# Nanobody design against an Asp23/Gls24 family protein

The target is an Asp23/Gls24 family envelope stress response protein from Mycoplasmatota.

Target sequence: MEIIKNIQKIVSNAIITIAGISKIEKLNDHESNGQENQGMIIELSENNQTVNITVGLILISHISAKNIVEEMYQNISHVFKKEKLNLGSLTIYIKGTK

Starting nanobody, numbered sequentially along the chain: QVQLVETGGGLVQPGGSLRLSCTASGYTFSDYDMNWVRQAPGKGLEWLSGINGNGGIAYYVDSVKGRFTISRDNAKNTLYLQMNSLQPDDTAVYFCARDGGRGGIPGFDYWGQGTQVTVSS

The two are predicted to dock like this:
């Protein structure tokens, strides 16, 4: 849907600026069949106000995953507030490091 | 006197499922990220998954994607690991660990004693 595409752009832009993320990486296609776009799955609540995100990442090896995921949460939450959306769950698969 | 106690391990056939529990005491559970780490026979520690204090962020090593699910119940001071589609290579001692703030295994400041999971025919 168009709202999902807009949310994916917002999330991608919020993530690409974070130090320690090398790239957003493709998830396992078999488990996300038809829902994954560009390494993300976006799921909306029934009222279209809460967004649950699943994303695959390649990280830079010397940086703490905890600090990266907290910065992701803060950046996404900040942008979602301006769009009148709430960030629900954030699920991250660490697919490798460089 | 932080204490972490794992339960729920055991013997299971390939393809089976187990749910591990880790009960925490001696600190404010919801203030800390919690993690699951395993150690297979003769191998080093392998970090598997972490979850933030309120449970809104879950993160995993890719090798367990789709099979393992981390969760927590802060009202019960309990961390969970649901393990599905278990394979012999999942045989290990499984530990829960509290993240002291630095992230990664060197930053985990308290550990449980571990629970044995054995996947065998």
């Amino acid at each position: 849907m168009e709202i999902i595409k807009n949310i994916q752009k917002i999330v991608s832009n919020a993530i690409i600026t974070i130090a320690g993320i090398s790239k957003i990486e493709k998830l396992n296609d078999h488990e996300s069949n038809g829902q994954e776009n560009q390494g993300m799955i976006i799921e909306l609540s029934e009222n279209n106000q809460t967004v649950n995100i699943t994303v695959g990442l390649i990280l830079i090896s010397h940086i703490s995953a905890k600090n990266i995921v907290e910065e992701m949460y803060q950046n996404i939450s900040h942008v979602f507030k301006k769009e009148k959306l709430n960030l629900g769950s954030l699920t991250i698969y660490i697919k490798g490091t460089k | 006197q932080v204490q972490l106690v794992e339960t729920g391990g055991g013997l299971v056939q390939p393809g089976g499922s187990l749910r591990l529990s880790c009960t925490a005491s001696g600190y404010t559970f919801s203030d800390y990220d919690m993690n699951w780490v395993r150690q297979a026979p003769g191998k080093g520690l392998e970090w598997l998954s972490g979850i933030n204090g309120n449970g809104g962020i879950a993160y995993y090593v890719d090798s367990v994607k789709g099979r393992f699910t981390i969760s927590r119940d802060n009202a019960k001071n309990t961390l969970y690991l649901q393990m599905n589609s278990l394979q012999p290579d999942d045989t290990a001692v499984y530990f829960c660990a509290r993240d002291g703030g630095r992230g990664g295994i060197p930053g985990f400041d308290y550990w449980g004693q571990g629970t044995q999971v054995t996947v065998s025919s």

Every structure described here, and every gain, loss or lack of effect, is computed rather than measured.

## The CDRs around the target helix

Round 1 makes three changes to the nanobody: Tyr59 to Thr in CDR2, and Asp99 to Tyr and Gly103 to Asp in CDR3. Tyr59 rests on target Val69 and Ile92, Asp99 lies against target Lys66, and Gly103 grazes target Ser64 and Lys66. The variant underperforms in silico, so the starting design remains the baseline. No reliable binding mode emerges, and the loss cannot be assigned to any one change.

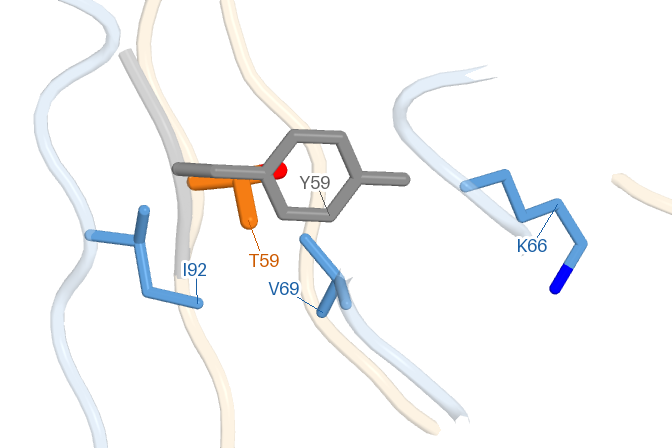
Tyr59 to Thr, with the old side chain in gray, the new one in orange, and target Lys66, Val69 and Ile92 in blue. Throughout, dashed lines are the polar contacts of just the one model drawn; some don't hold up in repeat predictions, and the text doesn't count them.

Round 2 changes Asp33 to Gln in CDR1, where the aspartate contacts target Lys66 but sits near the similarly charged target Glu70. The change is predicted to be harmless, though no improvement, and is not kept. Glutamine only brushes Lys66, so lost packing may offset any relief from repulsion.

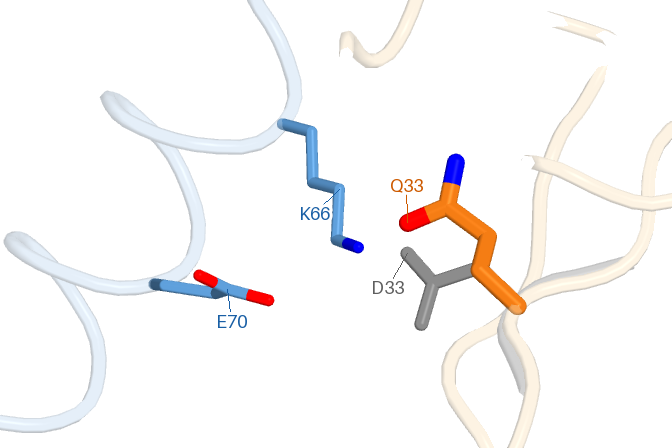
Asp33 to Gln, beside target Lys66 and Glu70.

Round 3 tries Gly103 to Trp, at the CDR3 position that skims target Ser64 and Lys66. This is predicted to weaken binding. The complex becomes uncertain, perhaps because this loop relies on glycine's flexibility.

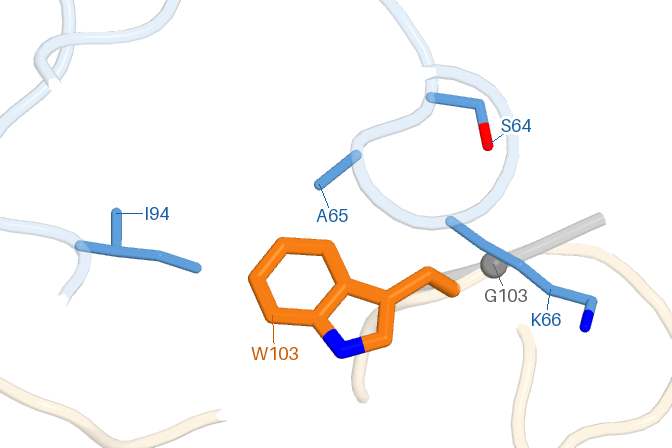
Gly103 to Trp, with target Ser64, Ala65, Lys66 and Ile94.

In round 4, the same lightly contacting Gly103 becomes Ala. The variant is expected to be a weaker binder and has no dependable pose. Since even a methyl group is unfavorable in this baseline, backbone conformation may matter more than bulk.

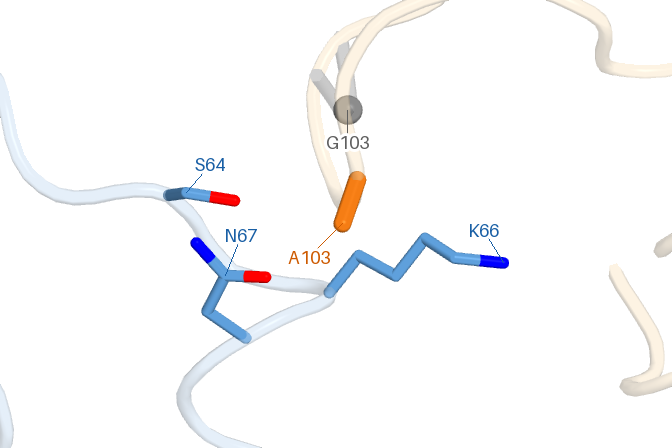
Gly103 to Ala, with target Ser64, Lys66 and Asn67.

Round 5 changes Asp33 to Glu, lengthening the acid that lies against target Lys66. The change is predicted to be harmful. The nanobody cannot be placed reliably, but a longer side chain might bring the negative charge still nearer target Glu70.

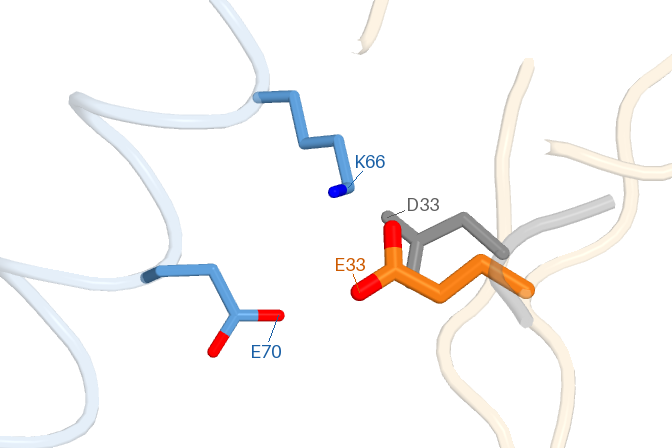
Asp33 to Glu, beside target Lys66 and Glu70.

Gly101 in CDR3 makes glancing contact with target Lys66 and Asn67, and round 6 changes it to Trp. The design underperforms in silico, with no well-defined complex. A large ring may crowd the helix or reshape the loop.

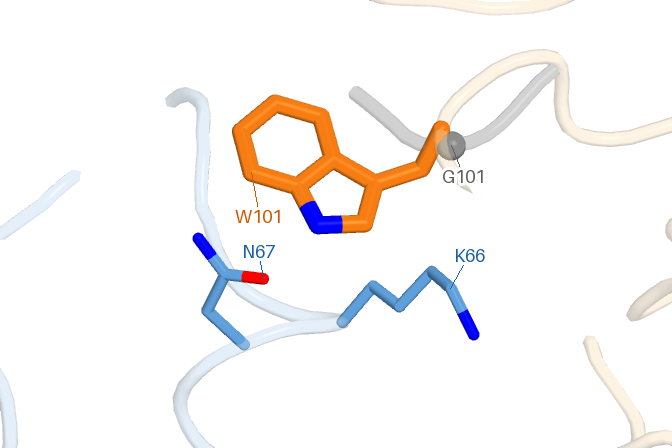
Gly101 to Trp, with target Lys66 and Asn67.

## CDR2 and the target strand

Round 7 changes Ala58 to Ile, where the CDR2 backbone hydrogen-bonds to target Leu90 and Ile92 as one strand pairs with another. Binding is predicted to weaken. The pose is unresolved, and a bulky, branched side chain may fit poorly beside this pairing.

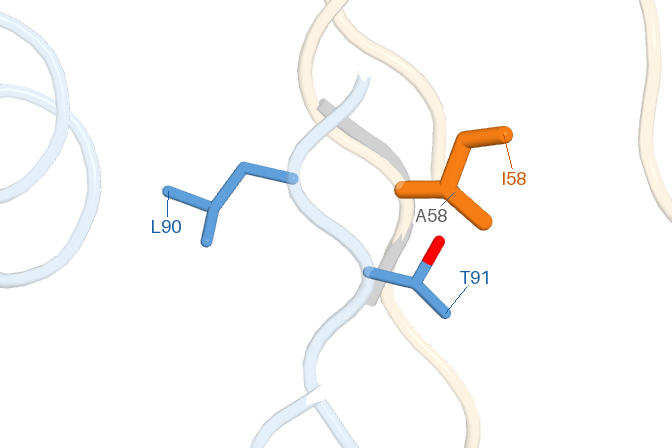
Ala58 to Ile, alongside target Leu90 and Thr91.

Round 8 changes Tyr59 to Glu, replacing the ring that covers target Val69 and Ile92. This is predicted to be harmful, and no convincing complex forms. The likely cost is putting a charge against nonpolar side chains, which cannot compensate for the water it loses.

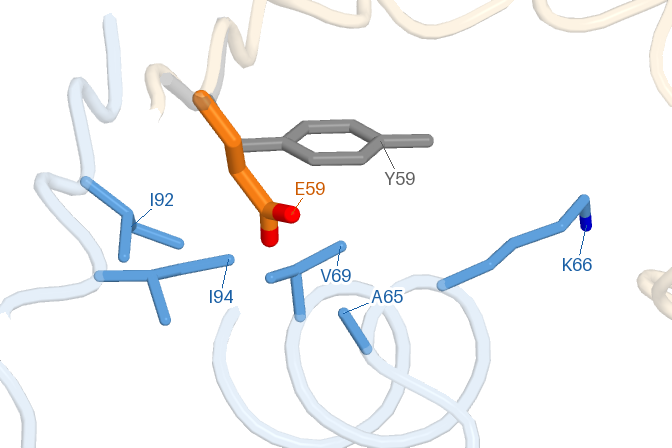
Tyr59 to Glu, superimposed on the baseline pose, with target Ala65, Lys66, Val69, Ile92 and Ile94.

## The CDR3 and CDR1 loops

Round 9 changes Pro106 to Gly, at a CDR3 position with no persistent target contact. The effect is predicted to be neutral, and the baseline stands. Glycine makes no lasting contact either, consistent with a position outside the interface.

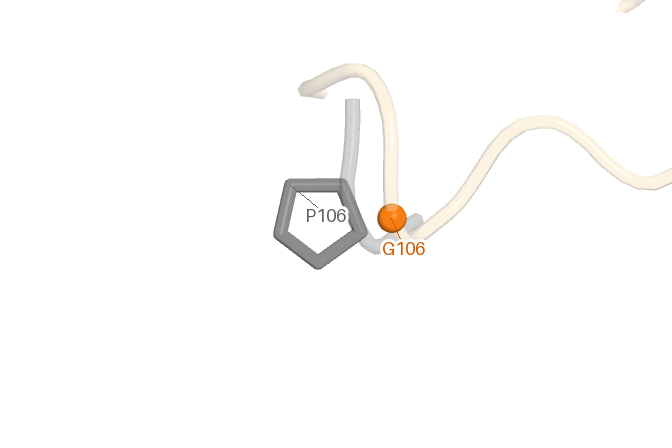
Pro106 to Gly, with no target residue near enough to draw.

Round 10 changes Asp33 to Thr, again at the site touching target Lys66 and close to target Glu70. The variant is expected to be a much stronger binder and becomes the baseline. Thr33 keeps the Lys66 contact, and nanobody Ile57 now also packs against Glu70. Threonine probably removes the repulsion while preserving the packing, a combination that neither glutamine nor glutamate offers.

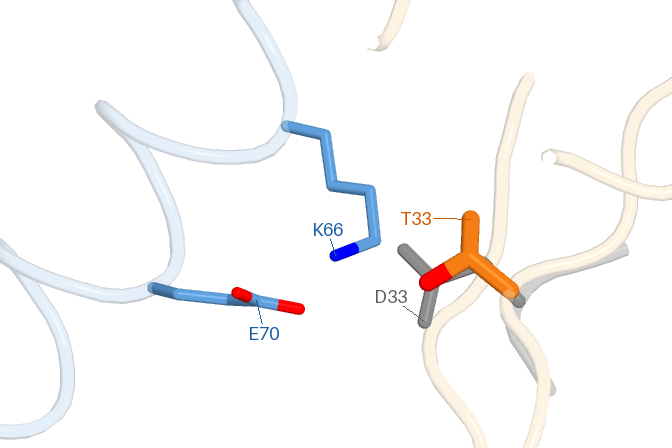
Asp33 to Thr, beside target Lys66 and Glu70.

Round 11 changes Gly101, now grazing only target Lys66, to Asp. It underperforms the new baseline in silico. Asp101 forms a salt bridge with Lys66, so the contacts do not explain the loss. Taken with the tryptophan variant, this suggests that the loop favors glycine here.

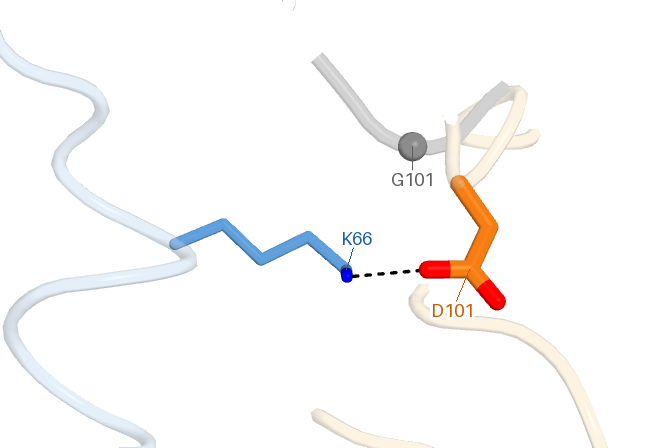
Gly101 to Asp, with target Lys66.

## Where the target helix meets the strand

Round 12 repeats Tyr59 to Glu in the Thr33 baseline, where the ring contacts target Ala65, Lys66, Val69 and Ile92. The change is predicted to weaken binding greatly. Once more the pose is unreliable, suggesting that Thr33 cannot make up for an acid on this largely nonpolar patch.

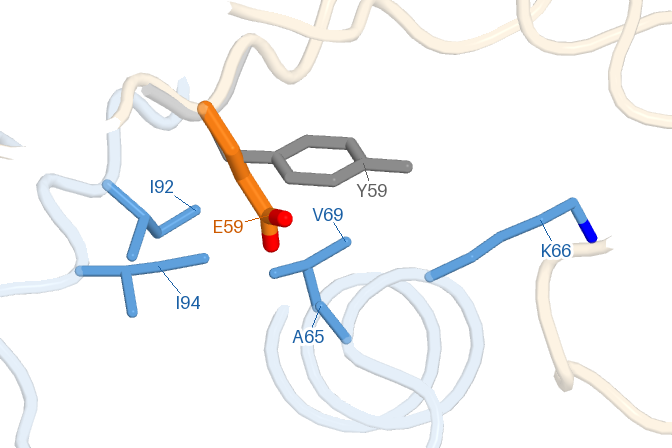
Tyr59 to Glu, overlaid on the baseline pose, with target Ala65, Lys66, Val69, Ile92 and Ile94.

In round 13, the change is Ile57 to Asn, at a CDR2 position nestled against Val69, Glu70 and Tyr73 of the target helix. The variant is expected to be a far weaker binder, and its placement is uncertain. Asparagine is similar in size but polar, pointing to a need for hydrophobic packing.

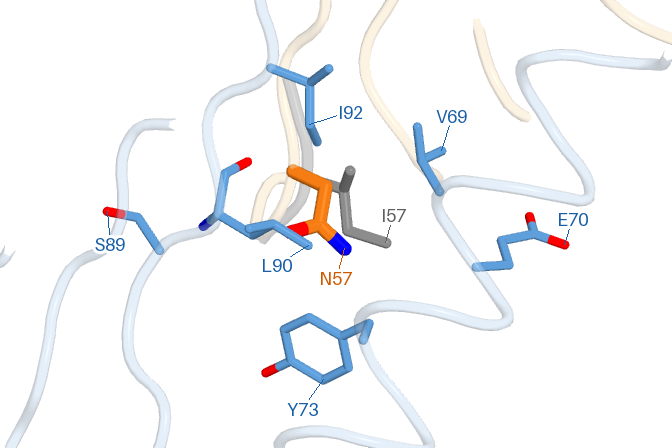
Ile57 to Asn, overlaid on the baseline pose, with target Val69, Glu70, Tyr73, Ser89, Leu90 and Ile92.

Round 14 changes Ile57 to Phe against the same helix residues. This is predicted to be very harmful, again leaving no trustworthy complex. Hydrophobicity alone appears insufficient, as a broad, rigid ring may not fit where branched isoleucine does.

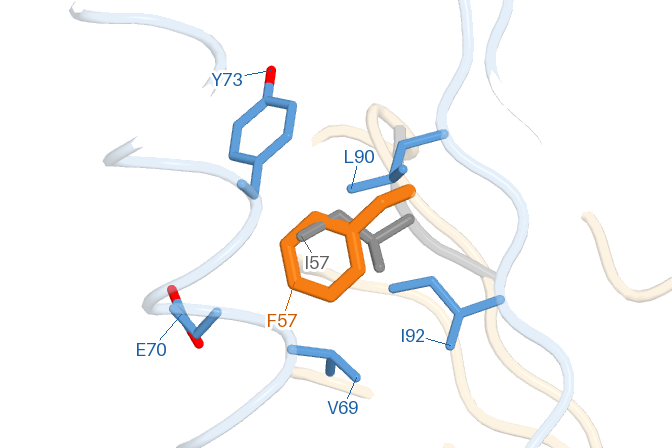
Ile57 to Phe, with target Val69, Glu70, Tyr73, Leu90 and Ile92.

Round 15 changes Gly56 to His, at a CDR2 residue whose backbone hydrogen-bonds to that of target Leu90. The design outperforms the baseline in silico and replaces it. His56 retains the backbone bond while its side chain packs against and hydrogen-bonds to target Tyr73. A polar ring plausibly suits tyrosine, which offers both an aromatic surface and a hydroxyl.

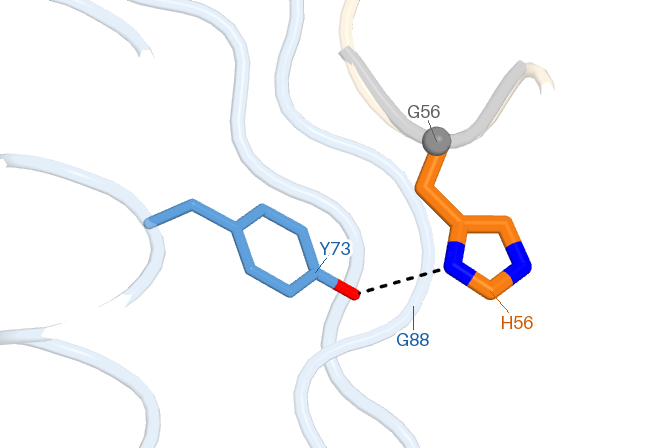
Gly56 to His, with target Tyr73 and Gly88.

Round 16 combines Ala58 to Ser, Arg102 to Asp and Gly103 to Ala. Ala58 pairs with the backbone of target Leu90 and Ile92, while in CDR3 Arg102 makes a backbone hydrogen bond to target Ser64, and Gly103 skims target Ser64 and Lys66. Together the changes are predicted to strengthen binding, and all are carried forward. Ser58 preserves the pairing, Ala103 has no lasting contact, and Asp102 forms a salt bridge with Lys66 despite lying near target Glu70. That bridge may contribute, but no variant isolates it. Ala103 alone is unfavorable in round 4, so its cost may be outweighed or absent in the altered loop.

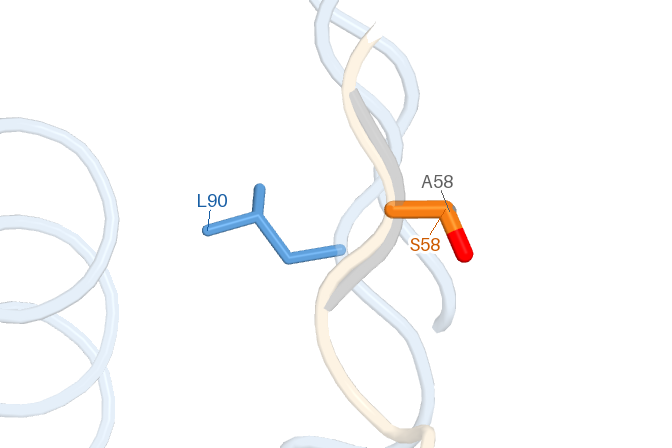
Ala58 to Ser, alongside target Leu90.

Round 17 changes Tyr59, now resting on target Ala65, Val69 and Ile92, to Lys. The variant underperforms severely in silico and lacks a credible pose. As with glutamate, the likely problem is exchanging a ring for a charge on a nonpolar surface.

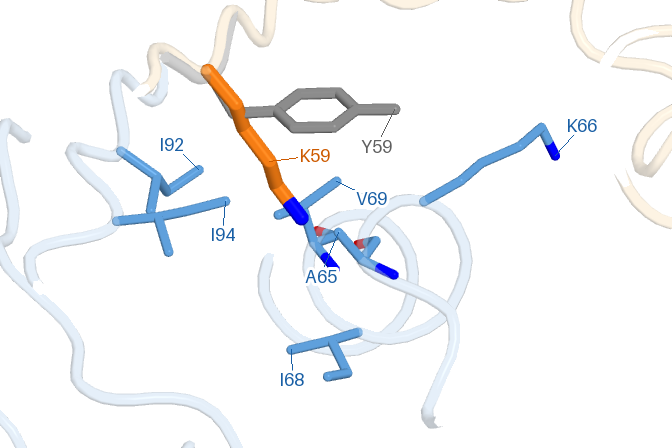
Tyr59 to Lys, superimposed on the baseline pose, with target Ala65, Lys66, Ile68, Val69, Ile92 and Ile94.

Round 18 joins Ile57 to Pro, Tyr59 to Glu and Asp99 to Gly. Ile57 contacts target Val69, Glu70 and Tyr73, Tyr59 covers target Ala65, Val69 and Ile92, and Asp99 meets target Lys66. The design is expected to be a much weaker binder, with no settled binding mode. Glu59 could suffice to explain this, although proline may also distort the paired backbone.

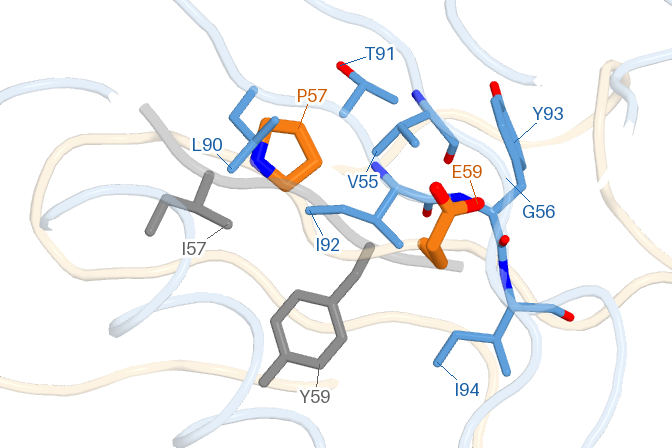
Tyr59 to Glu and Ile57 to Pro, overlaid on the baseline pose, with the target's Val55, Gly56 and Leu90 through Ile94.

Round 19 changes His56 to Met, Ile57 to Met and Tyr59 to Ile. In the baseline, His56 engages target Tyr73 and Leu90, Ile57 meets target Val69, Glu70 and Tyr73, and Tyr59 covers target Ala65, Val69 and Ile92. The combination is predicted to weaken binding sharply and is discarded. Met56 keeps the backbone bond but trades Tyr73 for target Gly88, Met57 exchanges Glu70 for Leu90, and Ile59 keeps tyrosine's partners while adding target Ile94. Loss of the histidine's hydrogen bond or a poorer fit may be responsible, but the effects cannot be separated.

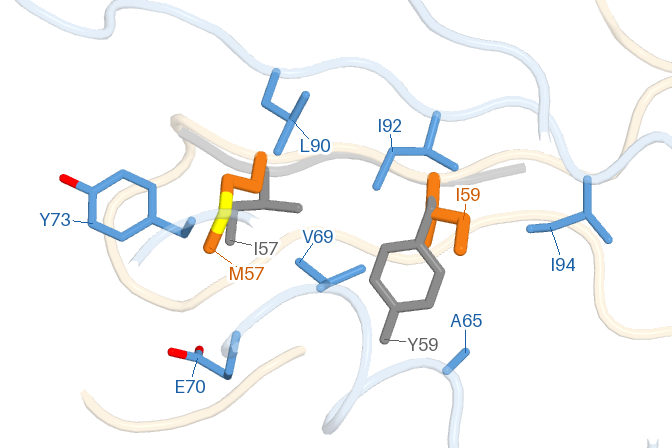
Tyr59 to Ile and Ile57 to Met, with target Ala65, Val69, Glu70, Tyr73, Leu90, Ile92 and Ile94.

## The interface as a whole

The best design comes from round 16 and carries Thr33, His56, Ser58, Asp102 and Ala103. Its interface is modelled with confidence, and it is expected to be a much stronger binder than the starting nanobody.

Final sequence: QVQLVETGGGLVQPGGSLRLSCTASGYTFSDYTMNWVRQAPGKGLEWLSGINGNGHISYYVDSVKGRFTISRDNAKNTLYLQMNSLQPDDTAVYFCARDGGDAGIPGFDYWGQGTQVTVSS

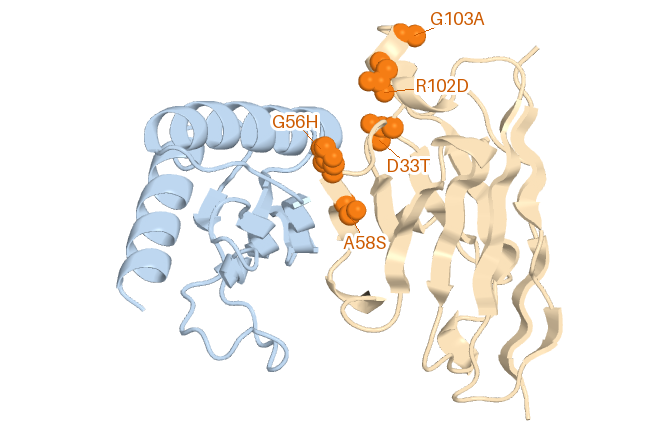
The final complex, with the target in pale blue, the nanobody in pale orange, and side chains that differ from the start as orange spheres.

The predictions favor a binder that pairs its backbone with target Leu90, Ile92 and Ile94 through positions 56, 58, 60 and 62, with a small side chain at 58. The framework adds contacts that no round tests: Trp47 with target Ile94, Tyr60 with target Thr91 and Tyr93, Lys65 with target Tyr93, and a salt bridge from Asp62 to target Lys95.

Against the helix, the predictions favor histidine at binder position 56 to engage target Tyr73, with branched, nonpolar Ile57 and aromatic Tyr59 covering the patch around target Val69. Around target Lys66, they favor small, uncharged Thr33, accompanied in the best design by Asp99 and Asp102.

On the binder, they disfavor a charge of either sign at 59, asparagine or phenylalanine at 57, a bulky residue such as isoleucine at 58, and an acid at 33. In CDR3, they favor keeping Gly101 even over a new salt bridge, and support replacing Gly103 only with alanine alongside the other changes of round 16.